Client: The target is small ribosomal subunit protein bS20 from Planctomycetota: MRQDKKRHARNKWRKQRVRLQTRAFSEAVRTKDVKGAEEEFRKLCSILDKVSSTSTMHKNTAARKKSRLAAHLKALRAA

The starting design is a nanobody: EVQLVESGGGLVQAGDSLRLSCTASGRTFSIGSMAWFRQAPGKEREFVSVIKWGIGTTDYADSVRGRFSISADSAKNTVYLQMNSLKPEDTAVYYCAVSSRYIIFPSDFFDEVDHWGQGTQVTVSS

A model of the two together, with the target as the first chain:
């Protein structure tokens, strides 16, 4: 019971890390900062890999999110 | 700060097309993404489509992919949703939404909405 509360807190914190890093990537894309977007992409992919190695996120979900991130970066480079 | 006005809803038959419009007024430098959502009676509001302002990158819910097309006219601060091959299950109130962020994951958009439109009813009869 007590372990379940700690696990829920860690899962929420991990999800917030993903959201915050997603916002950092999104801001770099919005400002057309190609180098910044590339750096934030690498950080976000690393976080997704780490989070998907836990019960917080399924590996298939992480793969789908990385594919969407790559598509946004590709669109930014082509603009 | 940003006001949204939707139009183009109506009653149509299955297989018909409709084009929705959403015009932003009071628009400033803050618009990053515009999107369409819909809400059927007794159901939660769900994502339909999004366009990233400036770059023009689009995304769609799986249920509408291939049938709906989102586009923008930046000069008029207007986003459009072309809805083809309409089905009775597309019946809903369609809402325009705006966010200051480029929305990367469509599942996150609902939490990132800054302003909602009033909605326009689309009814598809069989």
């Amino acid at each position: 019971m007590r372990q379940d509360k700690k696990r829920h807190a860690r899962n929420k914190w991990r999800k917030q890390r993903v959201r915050l890093q997603t916002r950092a990537f999104s801001e770099a894309v919005r400002t057309k900062d190609v180098k910044g977007a590339e750096e934030e992409f690498r950080k976000l992919c690393s976080i997704l890999d780490k989070v998907s190695s836990t019960s917080t996120m399924h590996k298939n979900t992480a793969a789908r999110k990385k594919s969407r991130l790559a598509a946004h970066l590709k669109a930014l480079r082509a603009a | 700060e940003v006001q949204l006005v939707e139009s183009g809803g109506g009653l149509v038959q299955a297989g018909d097309s409709l084009r929705l419009s959403c015009t932003a007024s009071g628009r400033t430098f803050s618009i990053g993404s515009m999107a369409w959502f819909r809400q059927a009676p007794g159901k939660e509001r769900e994502f339909v489509s999004v366009i990233k302002w400036g770059i023009g990158t689009t995304d769609y819910a799986d249920s509408v992919r291939g049938r709906f097309s989102i586009s923008a006219d930046s000069a008029k601060n207007t986003v459009y949703l072309q809805m083809n091959s309409l089905k009775p299950e597309d019946t809903a109130v369609y809402y325009c939404a705006v966010s200051s962020r480029y929305i990367i994951f469509p599942s996150d958009f609902f939490d990132e909405v800054d302003h909602w439109g009033q909605g326009t009813q689309v009814t598809v009869s069989s």

How does it sit?

Consultant: Every structure and binding change here is computed, and none is confirmed by measurement. Numbering runs sequentially along each chain, without an antibody scheme.

The binder lies against positively charged helices. In its CDR3 loop, Y102 contacts target S26, V29 and R30, I104 and F105 cover the surface between target T22 and H72, and D111 and E112 pair with target arginines. In CDR2, K52 meets target H72 and D59 meets target R68.

Client: Binder K52 hydrogen-bonds to target H72. My claim is that the K52R variant is a better predicted binder. Do you agree?

Consultant: Yes, far better, and it becomes the working design. R52 lies against H72, binder Y102 gains a hydrogen bond to that histidine, and binder I55 reaches target A75 and L76. Arginine's flat tip may suit the ring and help settle both loops.

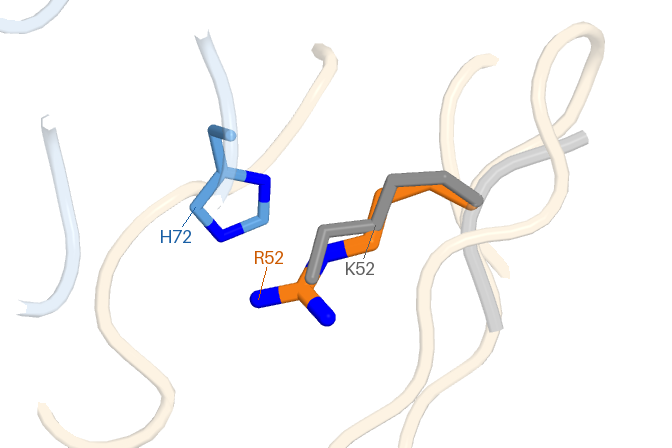
K52R beside target H72, with the old side chain gray, the new one orange and target residues blue. Here and below, any dashes link polar atoms that lie close in one sampled model; the text follows the consensus of the predictions, so the two can differ.

Client: Binder D59 forms a salt bridge with target R68, and I104 touches target T22, F25, S26, L69 and H72. Does D59E with I104T reduce predicted affinity?

Consultant: Yes, sharply, and no reliable pose emerges. Threonine may be too polar for that patch, or glutamate too long for the bridge; the swaps cannot be separated.

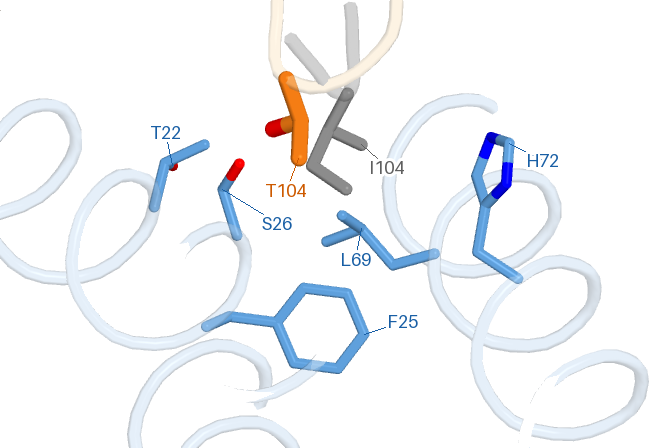
I104T with target T22, F25, S26, L69 and H72.

Client: Binder R52 rests on target H72. Could you help me understand how R52L affects recognition?

Consultant: Predicted recognition suffers badly. Leucine hardly reaches H72, and binder I55 loses target A75 and L76. The position probably needs arginine's reach and shape more than a greasy surface.

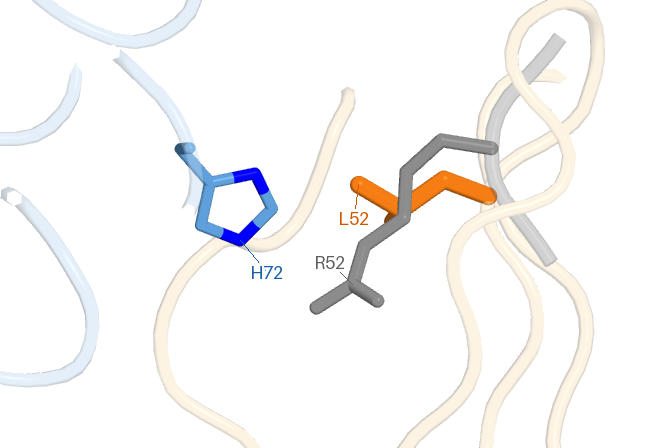
R52L beside target H72.

Client: Binder Y102 touches target S26, V29 and R30 and hydrogen-bonds to H72, while binder E112 pairs with target R23. Is Y102F with E112F bad news?

Consultant: Yes, predicted binding is weaker. F102 keeps V29 and R30 but, lacking the hydroxyl, loses H72. F112 finds no lasting contact. Either lost polar interaction could be responsible.

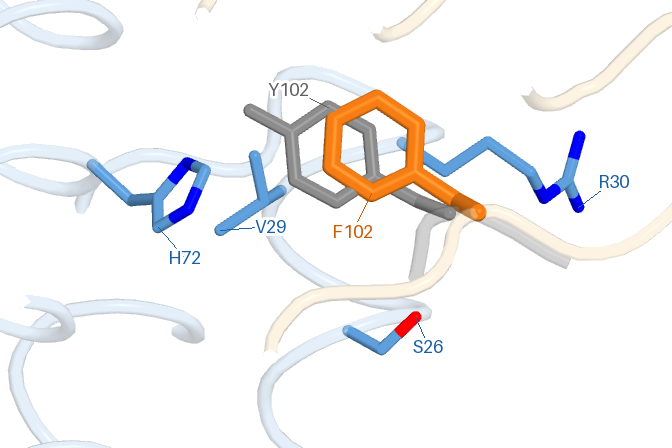
Y102F with target S26, V29, R30 and H72.

Client: Binder R52 and Y102 both contact target H72. What does R52Y with Y102F do to affinity?

Consultant: It reduces predicted affinity. Y52 still meets H72, but F102 loses target S26 and H72, and binder I55 leaves target A75 and L76. The hydroxyl at 102 again looks useful, though its removal is not isolated.

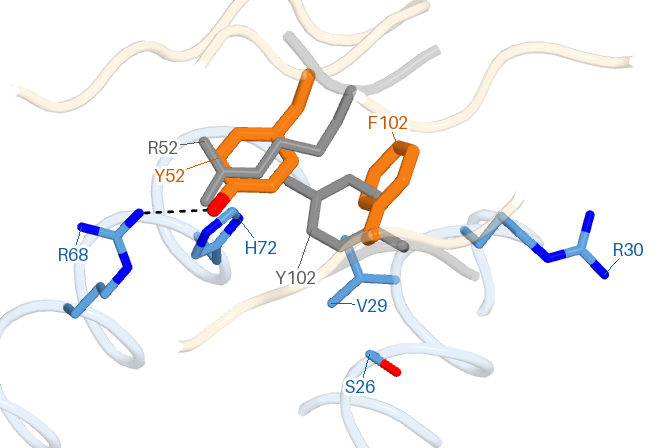
R52Y and Y102F with target S26, V29, R30, R68 and H72.

Client: Binder I55 covers target A75 and L76, and binder R101 lies against target R23 despite their like charges. Is the I55L, R101Y variant stronger or weaker than the working design?

Consultant: Weaker, by prediction. Both new side chains keep those partners, but binder Y102 loosens against target S26 and R30. That may be the cost, though this pair cannot show which swap causes it.

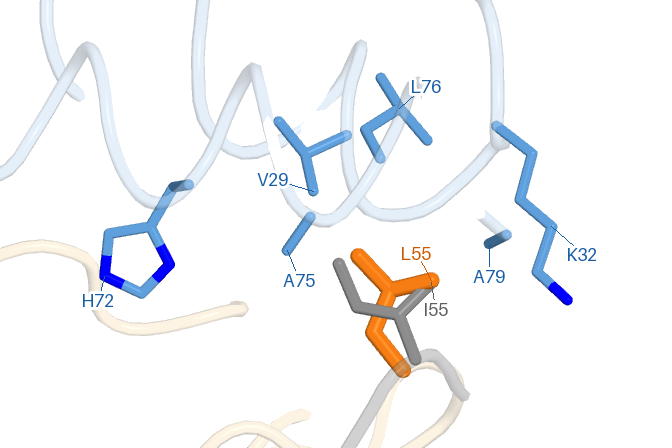
I55L with target A75, L76 and their neighbours.

Client: Binder D59 pairs with target R68, and binder R101 touches target R23. I claim D59N with R101T improves predicted binding. Agree or disagree?

Consultant: Disagree; it is modelled as far worse. Neutral N59 only grazes target R68 and H72, and short T101 leaves R23, just brushing S26. The lost salt bridge and the lost reach are both plausible causes.

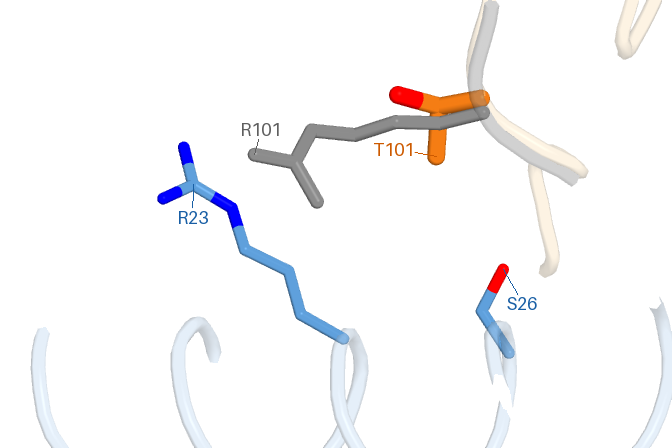
R101T with target R23 and S26.

Client: Binder T57, in CDR2, sits against target H72. Does T57Y reduce affinity?

Consultant: Yes, the predicted drop is large. Tyrosine adds contact with target A71, but binder Y102 loses its hydrogen bond to H72 and binder R101 slips off target R23. The bulky ring probably disturbs the fit around the histidine.

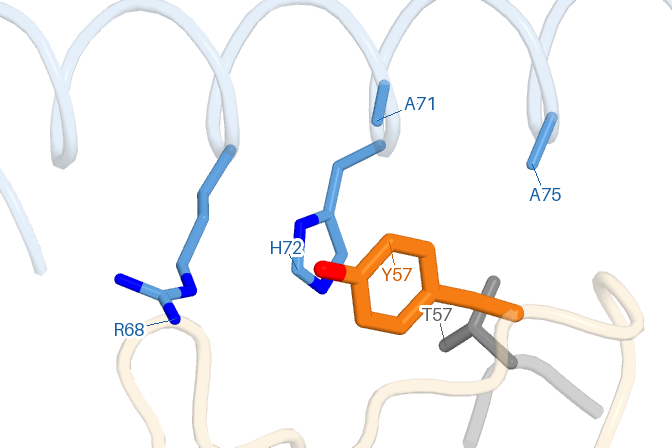
T57Y with target R68, A71, H72 and A75.

Client: Binder Y102 spans target S26, V29, R30 and H72, and F105 touches target T22, K65, R68 and L69. How does Y102S with F105G affect recognition?

Consultant: It suffers greatly in the prediction, which yields no trustworthy pose. Removing both rings probably strips away much of the surface that anchors CDR3.

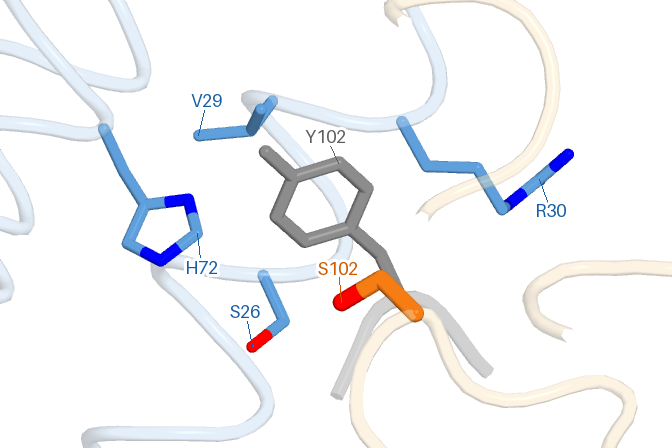
Y102S laid onto the earlier design's pose, with target S26, V29, R30 and H72.

Client: Binder I55 rests on target A75 and L76, and F105 on target T22, K65, R68 and L69. Is I55K with F105W bad news?

Consultant: Yes, very bad for predicted binding. W105 adds target L44 and a hydrogen bond to the K65 backbone, but K55 has no stable partner. Lysine likely suits that nonpolar patch poorly, although the larger ring could also be at fault.

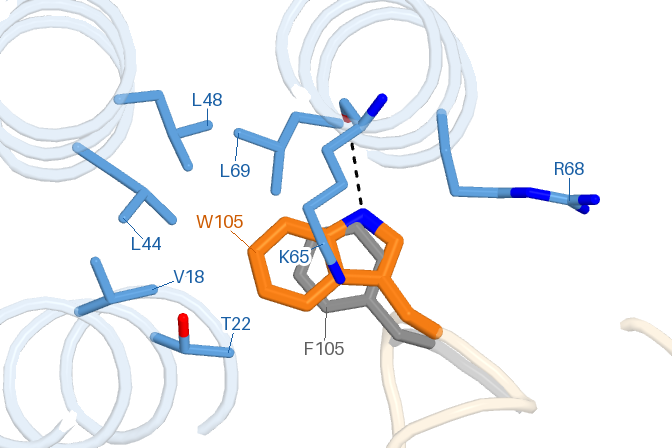
F105W with target T22, L44, K65, R68, L69 and their neighbours.

Client: Binder T57 contacts target H72, while S107, in CDR3, only brushes target K65. What does T57S with S107G do to affinity?

Consultant: It lowers predicted affinity greatly. S57 scarcely meets H72, G107 holds nothing, and binder R52 comes near the like charge of target R68. Threonine's methyl may matter, or glycine may loosen the loop.

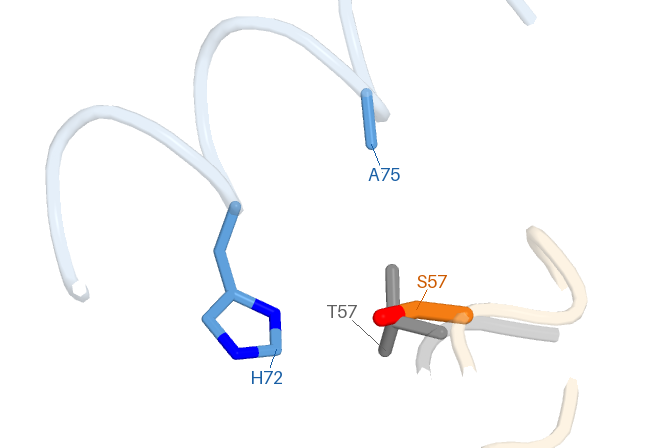
T57S with target H72 and A75.

Client: Take R101Y alone, replacing the binder arginine that lies on target R23. Stronger or weaker?

Consultant: Predicted weaker. Y101 still touches R23, but binder T57 loses target H72 and Y102 loosens against target S26. Removing an apparent repulsion does not help, perhaps because arginine supports the loop's placement. This swap could account for the earlier decline alongside I55L.

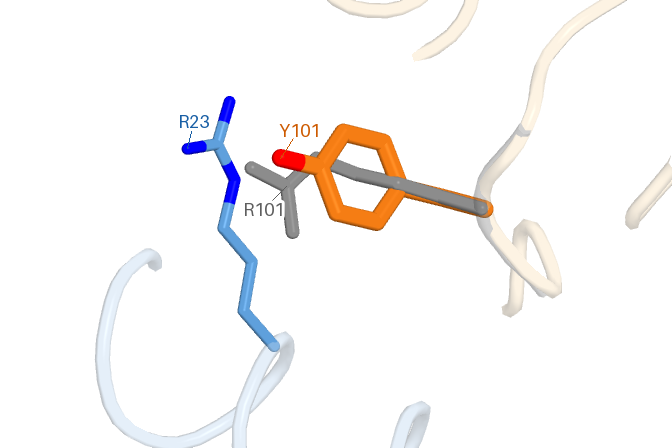
R101Y beside target R23.

Client: Binder I55 touches target A75 and L76, and D111 has no steady partner in the working design. I claim I55L with D111I is a better predicted binder. Do you agree?

Consultant: I do, and both swaps enter the working design. L55 keeps the same nonpolar partners, while I111 merely skims target R19. The contacts do not explain the gain, and neither swap can take sole credit.

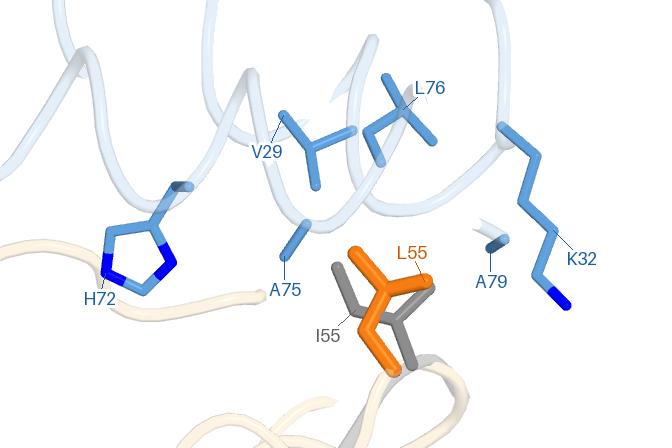
I55L with target A75, L76 and their neighbours.

Client: Binder S107 now has no regular target contact. Does S107E reduce affinity?

Consultant: No, predicted affinity stays about the same, so S107 remains. Glutamate forms salt bridges with target K65 and R68, but the cost of shedding water may cancel their benefit.

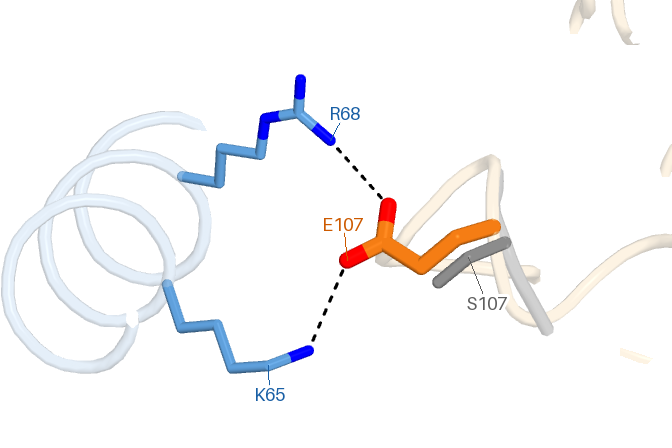
S107E with target K65 and R68.

Client: Binder D114, in CDR3, also lacks a lasting contact. What effect does D114L have on recognition?

Consultant: Predicted recognition looks essentially unchanged, and the swap is not kept. Leucine finds no partner either, so the position probably lies outside the interface.

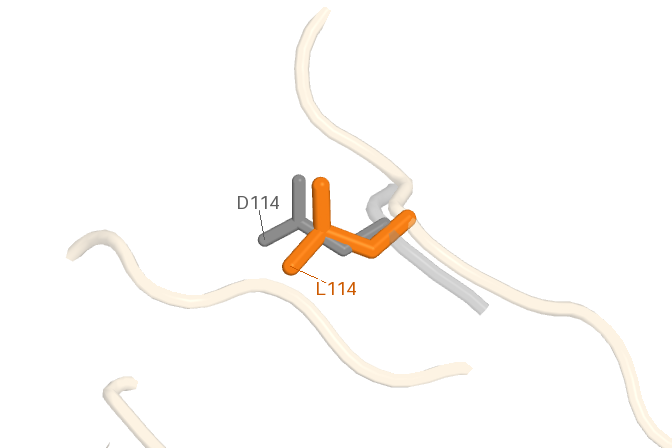
D114L, with no target residue close enough to draw.

Client: Binder T57 touches target H72, and I104 touches target T22, F25, S26 and H72. Is T57L with I104V bad news?

Consultant: No, it is good news for predicted binding, and both are kept. L57 extends from H72 to target A75, while V104 retains F25 and H72 and trades T22 and S26 for R68. Leucine may add nonpolar contact without tyrosine's bulk, but the contributions are not separated.

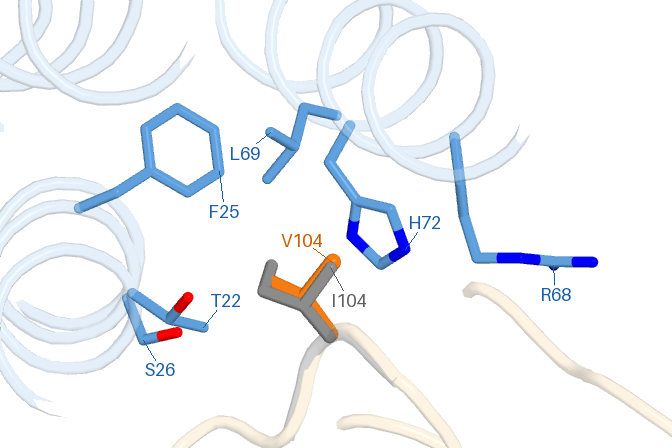
I104V with target T22, F25, S26, R68, L69 and H72.

Client: Which design is best overall?

Consultant: That last one, carrying K52R, I55L, T57L, I104V and D111I. It is predicted to bind far better than the start, with a confidently modelled interface: EVQLVESGGGLVQAGDSLRLSCTASGRTFSIGSMAWFRQAPGKEREFVSVIRWGLGLTDYADSVRGRFSISADSAKNTVYLQMNSLKPEDTAVYYCAVSSRYIVFPSDFFIEVDHWGQGTQVTVSS

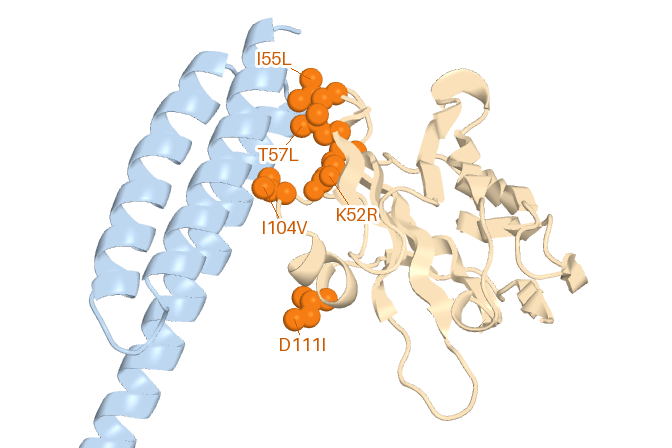
The final complex, with the target pale blue, the binder pale orange and side chains that differ from the start as orange spheres.

Client: So what does this target want from a binder?

Consultant: The predictions favor a close fit around target H72, with binder R52 against its ring and Y102 hydrogen-bonding to it while covering target V29 and R30. They favor medium-sized aliphatic side chains at binder 55 and 57, facing target A75 and L76, and valine or isoleucine at 104, facing target F25. The best designs also keep F105 by target L69, R101 by target R23, and acidic D59 and E112 paired with target R68 and R23, although of these only R101 is tested alone.

The predictions argue against leucine at binder 52 and tyrosine at 57 or 101. Less certainly, since they come from paired swaps, they discourage lysine at 55, threonine at 104 and removing the rings at 102 and 105. Although the target is strongly positive, the extra acid at 107 brings no predicted gain, so a new contact is best judged by how the whole interface fares.